The target is a DUF6883 domain-containing protein from Planctomycetia.

Target sequence: MPIPHSESAVVPAEKLTDYLLNLSHPVGGPKARWFQSHGFVVESAESLKECLLGIARTSDDFAEEMTLYGAKYVGRGELECPDGARPRIVTVWIVETGTLAPRFVTAYPDEVDS

Starting antibody Fv, with heavy (H:) and light (L:) chains each numbered sequentially: VH: QVQLQESGPGLVKPSETLSLTCTVSGFLLGAYQLHWVRQAPGKGLEWLGVIFEDGDTGYNTPFTSRLTISVDTSKNQFSLKLSSVTAADTAVYYCAREKILGPTHWGQGTLVTVSS VL: EIVLTQSPDFQSVTPKEKVTITCRASQSINKNLHWYQQKPDQSPKLLIKHASTLQSGIPSRFSGSGSGTDFTLTINSLEAEDAATYYCQQINQPPATFGQGTKLEIK

Structure prediction before any mutation:
């Protein structure tokens, strides 16, 4: 299913610079190694942001799960990487209780989530 | 097969730090919300807190000053530290994974006794 | 925080009877309520999520209903193996809270 209000989706800049592309982040570090191995760097986090927003706006392969903090949307999309690869990734978004706009939570390669 | 297994010392002295580890298999830690819940002997269930897919945490109000939940993705583990324990912290401690598309999975639980 | 009040606290029941357990929330939680079964010395087992969705592997004699503040768990024909303590849990907002539990025993 598509994410409701996907045109209003947001990716906070610190989610990318401080977590998803931060090699030293205790949870994000392994993910940062993967994204950087495909050419995404902190200095160009905007390009990763636009790829993630593109997946949220165009994919209809999301599963909805209600959680303690809102409606979570977990879905797959292709990532256009700077190295030319197009790996499949999982993206996770949340619409917090009382809000409408999806907010980026995390992303990771699909082949690791079996 | 999704599995969660709690481990740690069964006896902790008052004023010390209770430290537990949940070892997981069959899923990626950074893809799920992960919870700690406890149950005092003969009592009901009490939610302690959660660690999110990105490593952010949320704690139940009485525990905000004493509780730390953390994750080690290289070991497939997430952990609980509860400082300054008293006899009131004696309980069976459970780790649990919040559901994405399948059933919620709980560990078997581990009893922690706080006693001199 | 959201308080969940279960009723009854305890019930002694005869096999084959219909059992109804209620959970009342202190404010609306929509359908954001789970039901668990816990047998002695075991971890809780999820029976029903989001008020009414029966989980895989759970016998069809279990059902859940309700929305807003009033929820019920029904066991349509009690089996001896259903003797346990039952908890509701709200997932509408933090902190997650549980009802105080309902203990069912077999007569």
């Amino acid at each position: 299913m598509p994410i409701p209000h996907s045109e209003s989706a947001v990716v906070p800049a610190e989610k990318l610079t401080d977590y998803l592309l931060n090699l030293s982040h205790p949870v994000g570090g392994p993910k940062a190694r993967w994204f950087q191995s495909h050419g995404f760097v902190v200095e160009s986090a905007e390009s990763l942001k636009e790829c993630l927003l593109g997946i949220a706006r165009t994919s209809d392969d999301f599963a909805e799960e209600m959680t303690l903090y809102g409606a979570k949307y977990v879905g797959r999309g292709e990532l256009e990487c700077p190295d030319g690869a197009r790996p499949r990734i999982v993206t996770v978004w949340i619409v917090e209780t009382g809000t409408l706009a999806p907010r980026f939570v995390t992303a990771y390669p699909d082949e690791v989530d079996s | 097969q999704v599995q969660l297994q709690e481990s740690g010392p069964g006896l902790v002295k008052p004023s010390e730090t209770l430290s537990l580890t949940c070892t997981v298999s069959g899923f990626l830690l950074g893809a799920y919300q992960l919870h700690w819940v406890r149950q005092a002997p003969g009592k009901g269930l009490e939610w302690l807190g959660v660690i999110f897919e990105d490593g952010d945490t949320g704690y139940n109000t009485p525990f905000t000053s004493r509780l730390t939940i953390s994750v080690d993705t290289s070991k497939n583990q997430f952990s609980l530290k509860l400082s300054s324990v008293t006899a009131a912290d004696t309980a069976v401690y459970y780790c649990a994974r919040e559901k994405i598309l399948g059933p919620t999975h709980w560990g078997q639980g581990t009893l922690v006794t706080v006693s001199s | 925080e959201i308080v969940l009040t279960q009723s009854p606290d305890f019930q002694s029941v005869t096999p084959k009877e219909k059992v109804t357990i209620t959970c009342r929330a202190s404010q609306s939680i929509n359908k954001n309520l789970h039901w668990y079964q816990q047998k002695p010395d075991q971890s809780p087992k999820l029976l029903i999520k989001h008020a009414s969705t029966l989980q895989s592997g759970i016998p069809s004699r279990f059902s859940g209903s309700g929305s807003g503040t009033d929820f019920t768990l029904t066991i349509n024909s009690l089996e001896a193996e259903d003797a346990a303590t039952y908890y509701c849990q709200q997932i509408n907002q933090p902190p997650a809270t549980f009802g105080q539990g309902t203990k069912l025993e077999i007569k």

Nothing here is measured: all structures and outcomes come from a prediction model.

The first round tries L:P94V, replacing a CDR-L3 proline that rests against the target's Leu68 and Tyr69. With this swap in the starting design, predicted binding weakens. The variant cannot be placed reliably on the target, perhaps because the loop depends on proline's rigidity.

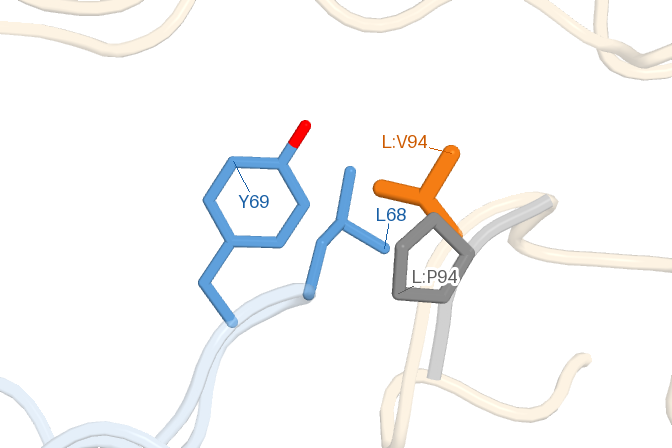
L:P94V beside target Leu68 and Tyr69, with the old side chain gray, the new one orange and target residues blue. Each close-up shows one of several predicted models, with close polar atoms joined by dashes; the text counts only contacts that most of the models share.

Next, H:G55R changes a CDR-H2 glycine that grazes target Val27. The mutant should bind less avidly than the incumbent, still the starting design. No convincing complex emerges; a long, charged arginine may not fit here.

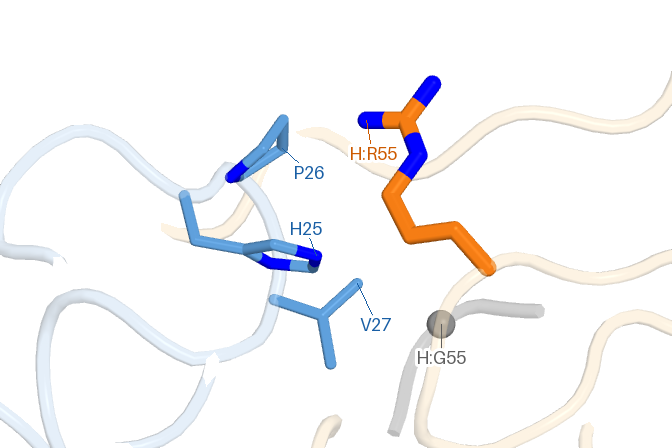
H:G55R near target His25, Pro26 and Val27.

H:G30L alters a CDR-H1 glycine whose backbone hydrogen-bonds to target Lys31. Relative to the incumbent, it seems to disfavor complex formation in the model. The binding geometry becomes uncertain, possibly because leucine cannot easily adopt glycine's backbone shape.

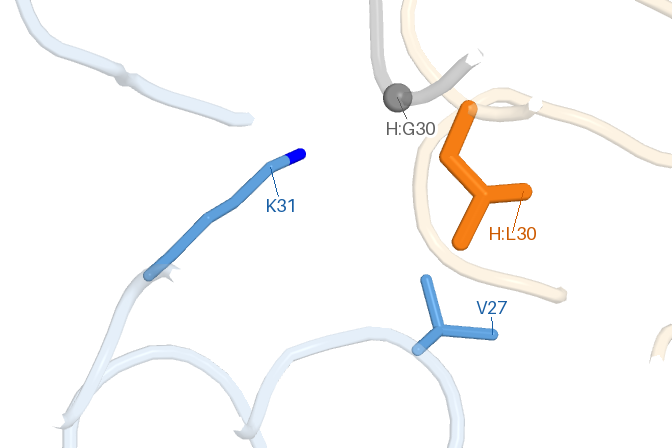
H:G30L with target Val27 and Lys31.

In CDR-H3, H:L101G removes a leucine that only brushes target Glu65. The variant is predicted to perform far better than the incumbent and takes its place. Glycine merely skims target Glu65 and Met66, so direct contacts don't explain the gain. Shedding bulk may let the loop settle more comfortably.

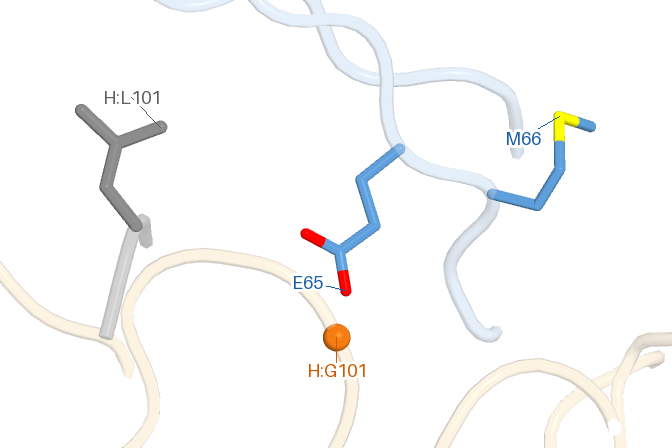
H:L101G by target Glu65 and Met66, with the old binder overlaid on the new pose.

H:A31K lengthens a CDR-H1 alanine that sits against target Tyr108. The result is a large gain in predicted affinity, and the swap is kept. Lysine preserves that packing while adding a hydrogen bond to the backbone of target Glu111 and a salt bridge to target Asp113. Its hydrocarbon stem probably suits the ring, and its positive tip the acidic tail beyond.

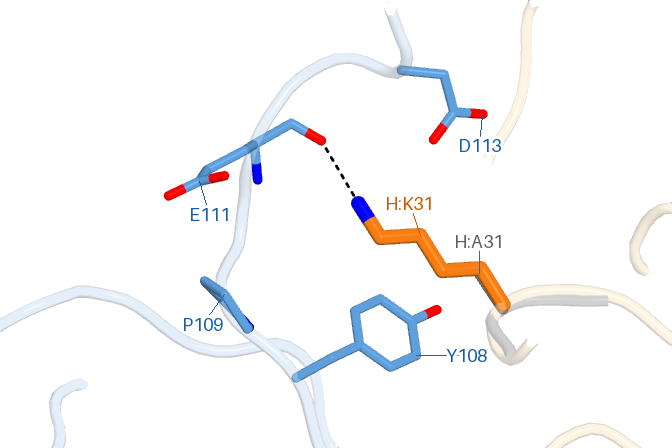
H:A31K among target Tyr108, Pro109, Glu111 and Asp113.

L:P94V now returns on the updated incumbent, where the proline still meets target Leu68 and Tyr69. Our model suggests that it severely hinders recognition. Valine touches both residues, but H:Trp47 loses its contact with target Leu68, hinting that proline helps organize the surrounding pocket.

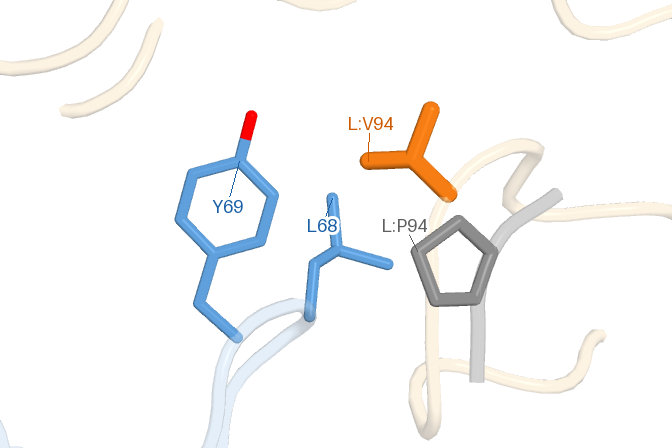
L:P94V alongside target Leu68 and Tyr69.

Next door, L:Q93F replaces a glutamine in marginal contact with target Leu68. When it enters the incumbent, computed binding weakens. Phenylalanine hardly engages that leucine either, although H:Lys99 gains a backbone hydrogen bond to target Lys72. These contacts leave the decline unexplained.

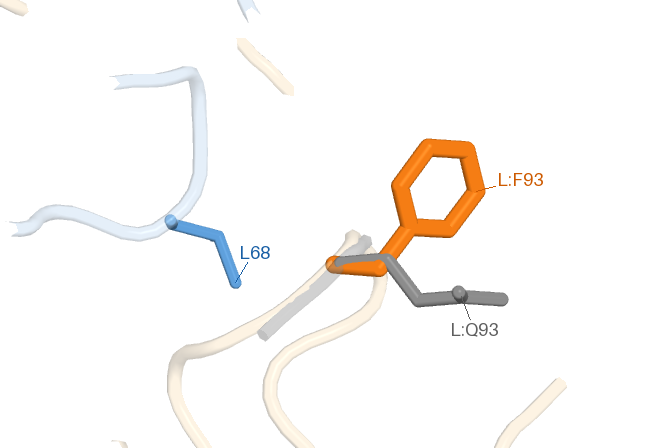
L:Q93F near target Leu68.

L:K49F/L:A96L changes a framework lysine salt-bridged to target Glu65 and a CDR-L3 alanine nestled against target Leu68. The double mutant is expected to bind far less avidly than the incumbent. The model finds no dependable arrangement for it. Lost charge pairing or crowding could be responsible, but the swaps cannot be judged separately.

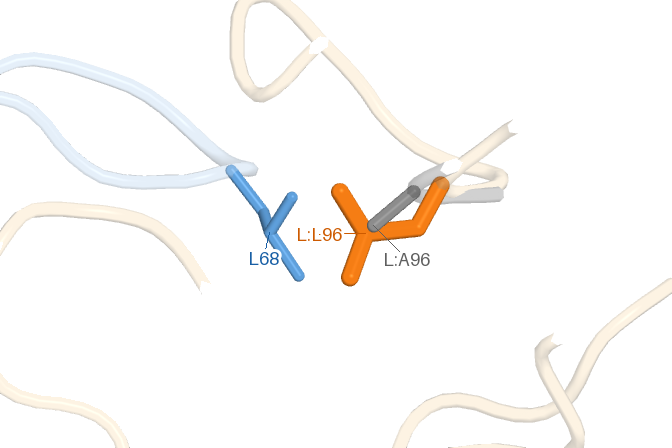
L:A96L next to target Leu68.

H:G55M/H:G58V gives side chains to two CDR-H2 glycines that lightly touch target Val27 and Tyr69, respectively. Compared with the incumbent, the pair appears to strongly disfavor the modelled complex. Its placement is unreliable; either position, or both, may need glycine's compactness or flexibility.

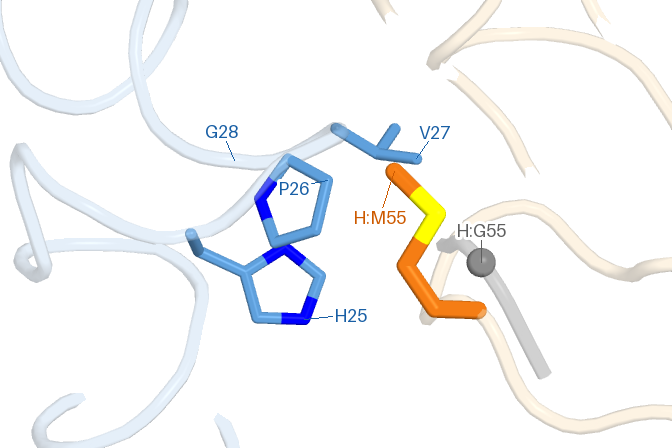
H:G55M near target His25 through Gly28, with the variant overlaid on the earlier design's pose.

H:Q33E/L:I91T spans both chains. The CDR-H1 glutamine just reaches target Lys72, while the CDR-L3 isoleucine leans on target Thr67 and shares a backbone-to-backbone hydrogen bond with target Leu68. This variant is predicted to outperform the incumbent, and both swaps carry forward.

H:Glu33 now forms a salt bridge with target Lys72, and L:Thr91 trades the old contacts for packing against target Leu68. Elsewhere, H:Ile100 settles against target Lys72, while L:His50 loses a hydrogen bond to target Glu65. The new charge pair is a plausible contributor, though neither swap is tested alone.

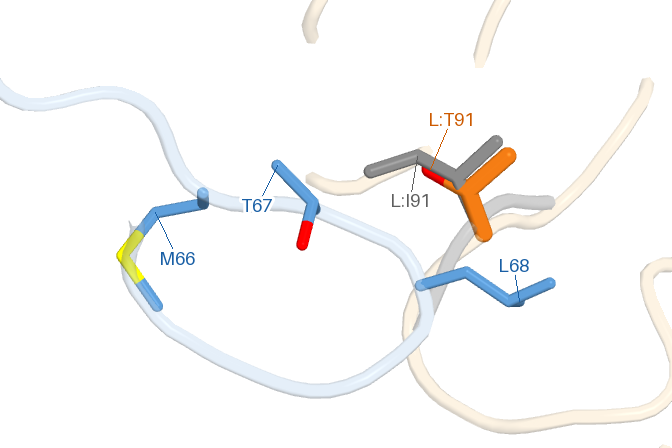
L:I91T with target Met66, Thr67 and Leu68.

H:G58S revisits the glycine at the edge of target Tyr69. Predicted affinity is lost as a result. Serine hydrogen-bonds to the tyrosine and packs against it, but H:Ile100 leaves target Lys72 and Val74, and the bridge from L:Lys49 to target Glu65 breaks. The local gain apparently costs more elsewhere.

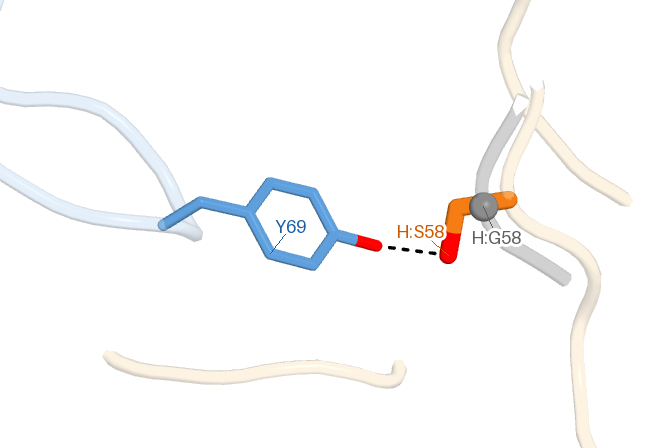
H:G58S beside target Tyr69.

H:E53D shortens a CDR-H2 glutamate that pairs with target Lys72 and hydrogen-bonds through its backbone to target Lys31. The model indicates that recognition suffers greatly. Both interactions survive, yet H:Ile100 parts from target Lys72 and Val74, and H:Gly101 loses its backbone hydrogen bond to target Glu65. Holding the bridge with a shorter acid may shift the binder enough to unseat CDR-H3.

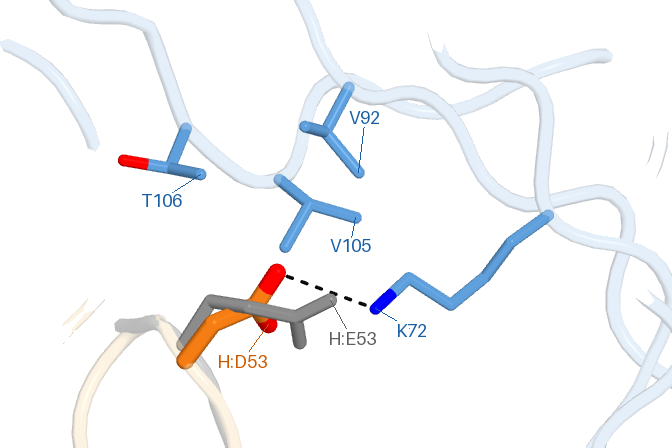
H:E53D among target Lys72, Val92, Val105 and Thr106.

L:P95M replaces a CDR-L3 proline with only a glancing contact to target Leu68. Introducing it into the incumbent sharply weakens predicted binding. Methionine stays just as peripheral, while H:Ile100 loses target Lys72 and L:Lys49 loses its bridge to target Glu65. This proline likely matters for loop shape.

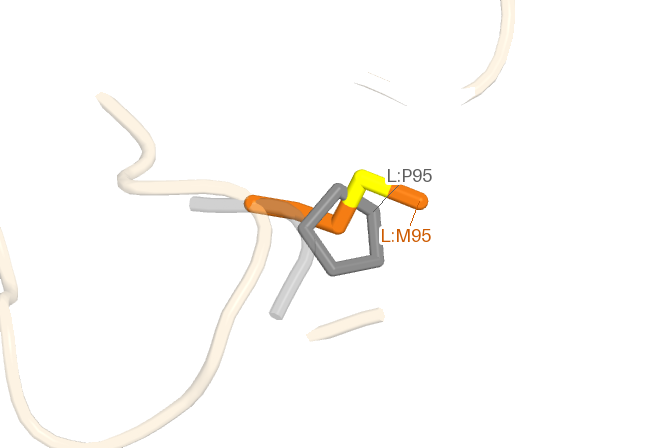
L:P95M, with no target residue close enough to draw.

In CDR-H1, H:L28I/H:K31P changes a leucine skirting target Asp113 and Ser114, plus the lysine that lies on target Tyr108 and pairs with Asp113. By prediction, the mutant should bind much less avidly than the incumbent.

Isoleucine makes no lasting contact, and proline meets target Val74 and Tyr108 but cannot form the salt bridge. H:Glu53 and H:Thr73 gain packing against target Val105 and Val27, respectively, while H:Gly30 loses its hydrogen bond to target Lys31. The missing polar contacts may outweigh the added packing, though either swap could contribute.

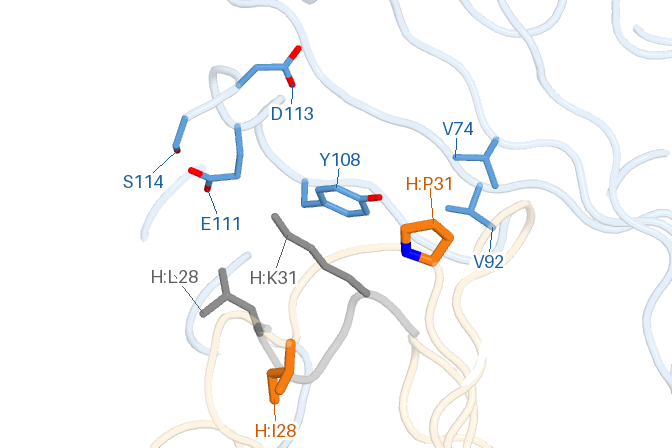
H:L28I/H:K31P with target Val74, Tyr108, Asp113 and Ser114.

H:D54W replaces a CDR-H2 aspartate that bridges to target Lys15 and touches target Tyr19 and Val105. Relative to the incumbent, it is predicted to heavily disfavor complex formation. Tryptophan keeps the packing and reaches target Lys72, but the bridge disappears. So do H:Tyr32's hydrogen bond to target Asp113 and H:Ile100's contacts with target Lys72 and Val74. Either lost charge or added bulk could explain this.

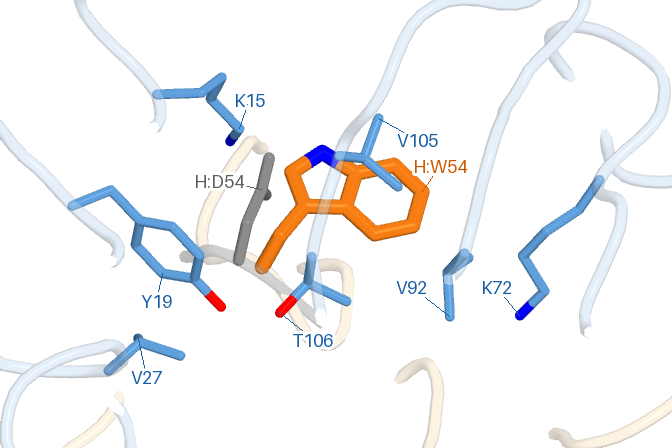
H:D54W surrounded by target Lys15, Tyr19, Lys72 and Val105.

H:D54T puts a small, neutral residue in place of that same partner of target Lys15. Much predicted affinity is lost. Threonine still meets target Tyr19 and Val105 but forms no salt bridge. H:Glu53 loses its backbone hydrogen bond to target Lys31, and H:Ile100 again leaves target Lys72 and Val74. With large and small replacements both faring badly, negative charge looks like the important feature.

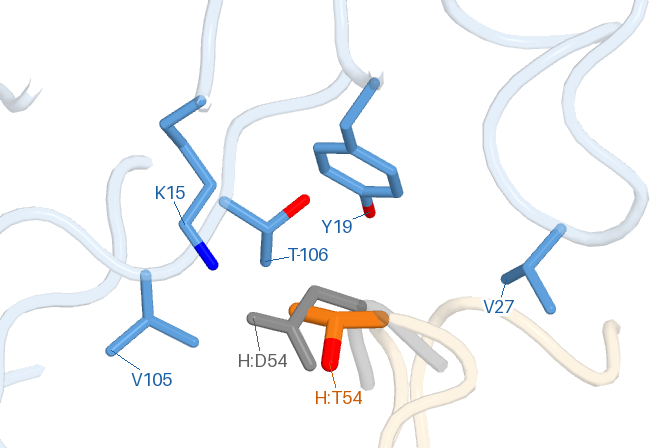
H:D54T near target Lys15, Tyr19 and Val105.

The best design overall carries H:A31K/H:Q33E/H:L101G/L:I91T. It is predicted to bind far better than the start, with a confidently modelled interface.

Final sequence: VH: QVQLQESGPGLVKPSETLSLTCTVSGFLLGKYELHWVRQAPGKGLEWLGVIFEDGDTGYNTPFTSRLTISVDTSKNQFSLKLSSVTAADTAVYYCAREKIGGPTHWGQGTLVTVSS VL: EIVLTQSPDFQSVTPKEKVTITCRASQSINKNLHWYQQKPDQSPKLLIKHASTLQSGIPSRFSGSGSGTDFTLTINSLEAEDAATYYCQQTNQPPATFGQGTKLEIK

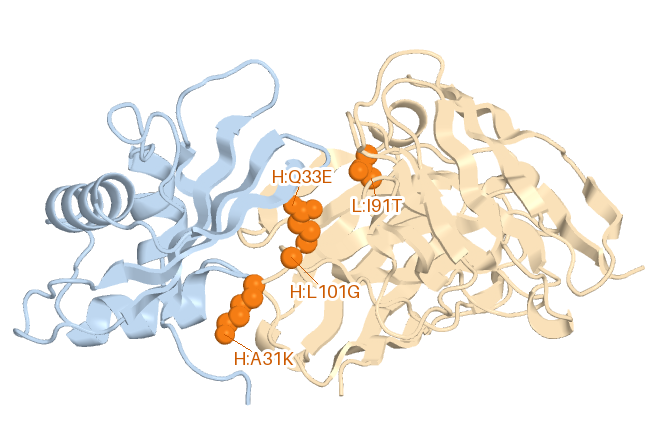
The final complex, with the target pale blue, the binder pale orange and changed side chains as orange spheres.

The predictions favor a binder that matches this target's charges. That means H:Lys31 lying across target Tyr108 toward Asp113, an acid at H:54 for target Lys15, and glutamate's full reach at H:53 for target Lys72. H:Glu33 also pairs with that lysine, and L:Lys49 with target Glu65, though neither position is tested alone. Around target Leu68 and Tyr69, the favored surface is largely nonpolar, built from H:Trp47, H:Phe52, L:Thr91, L:Pro94 and L:Ala96.

Loop shape seems to matter too: the model prefers glycine at H:30, H:55, H:58 and H:101, and proline at L:94 and L:95, over the alternatives tried. It argues against adding bulk where contact is marginal, giving up salt bridges for packing, or gaining one local bond while pulling H:Ile100 away from target Lys72 and Val74.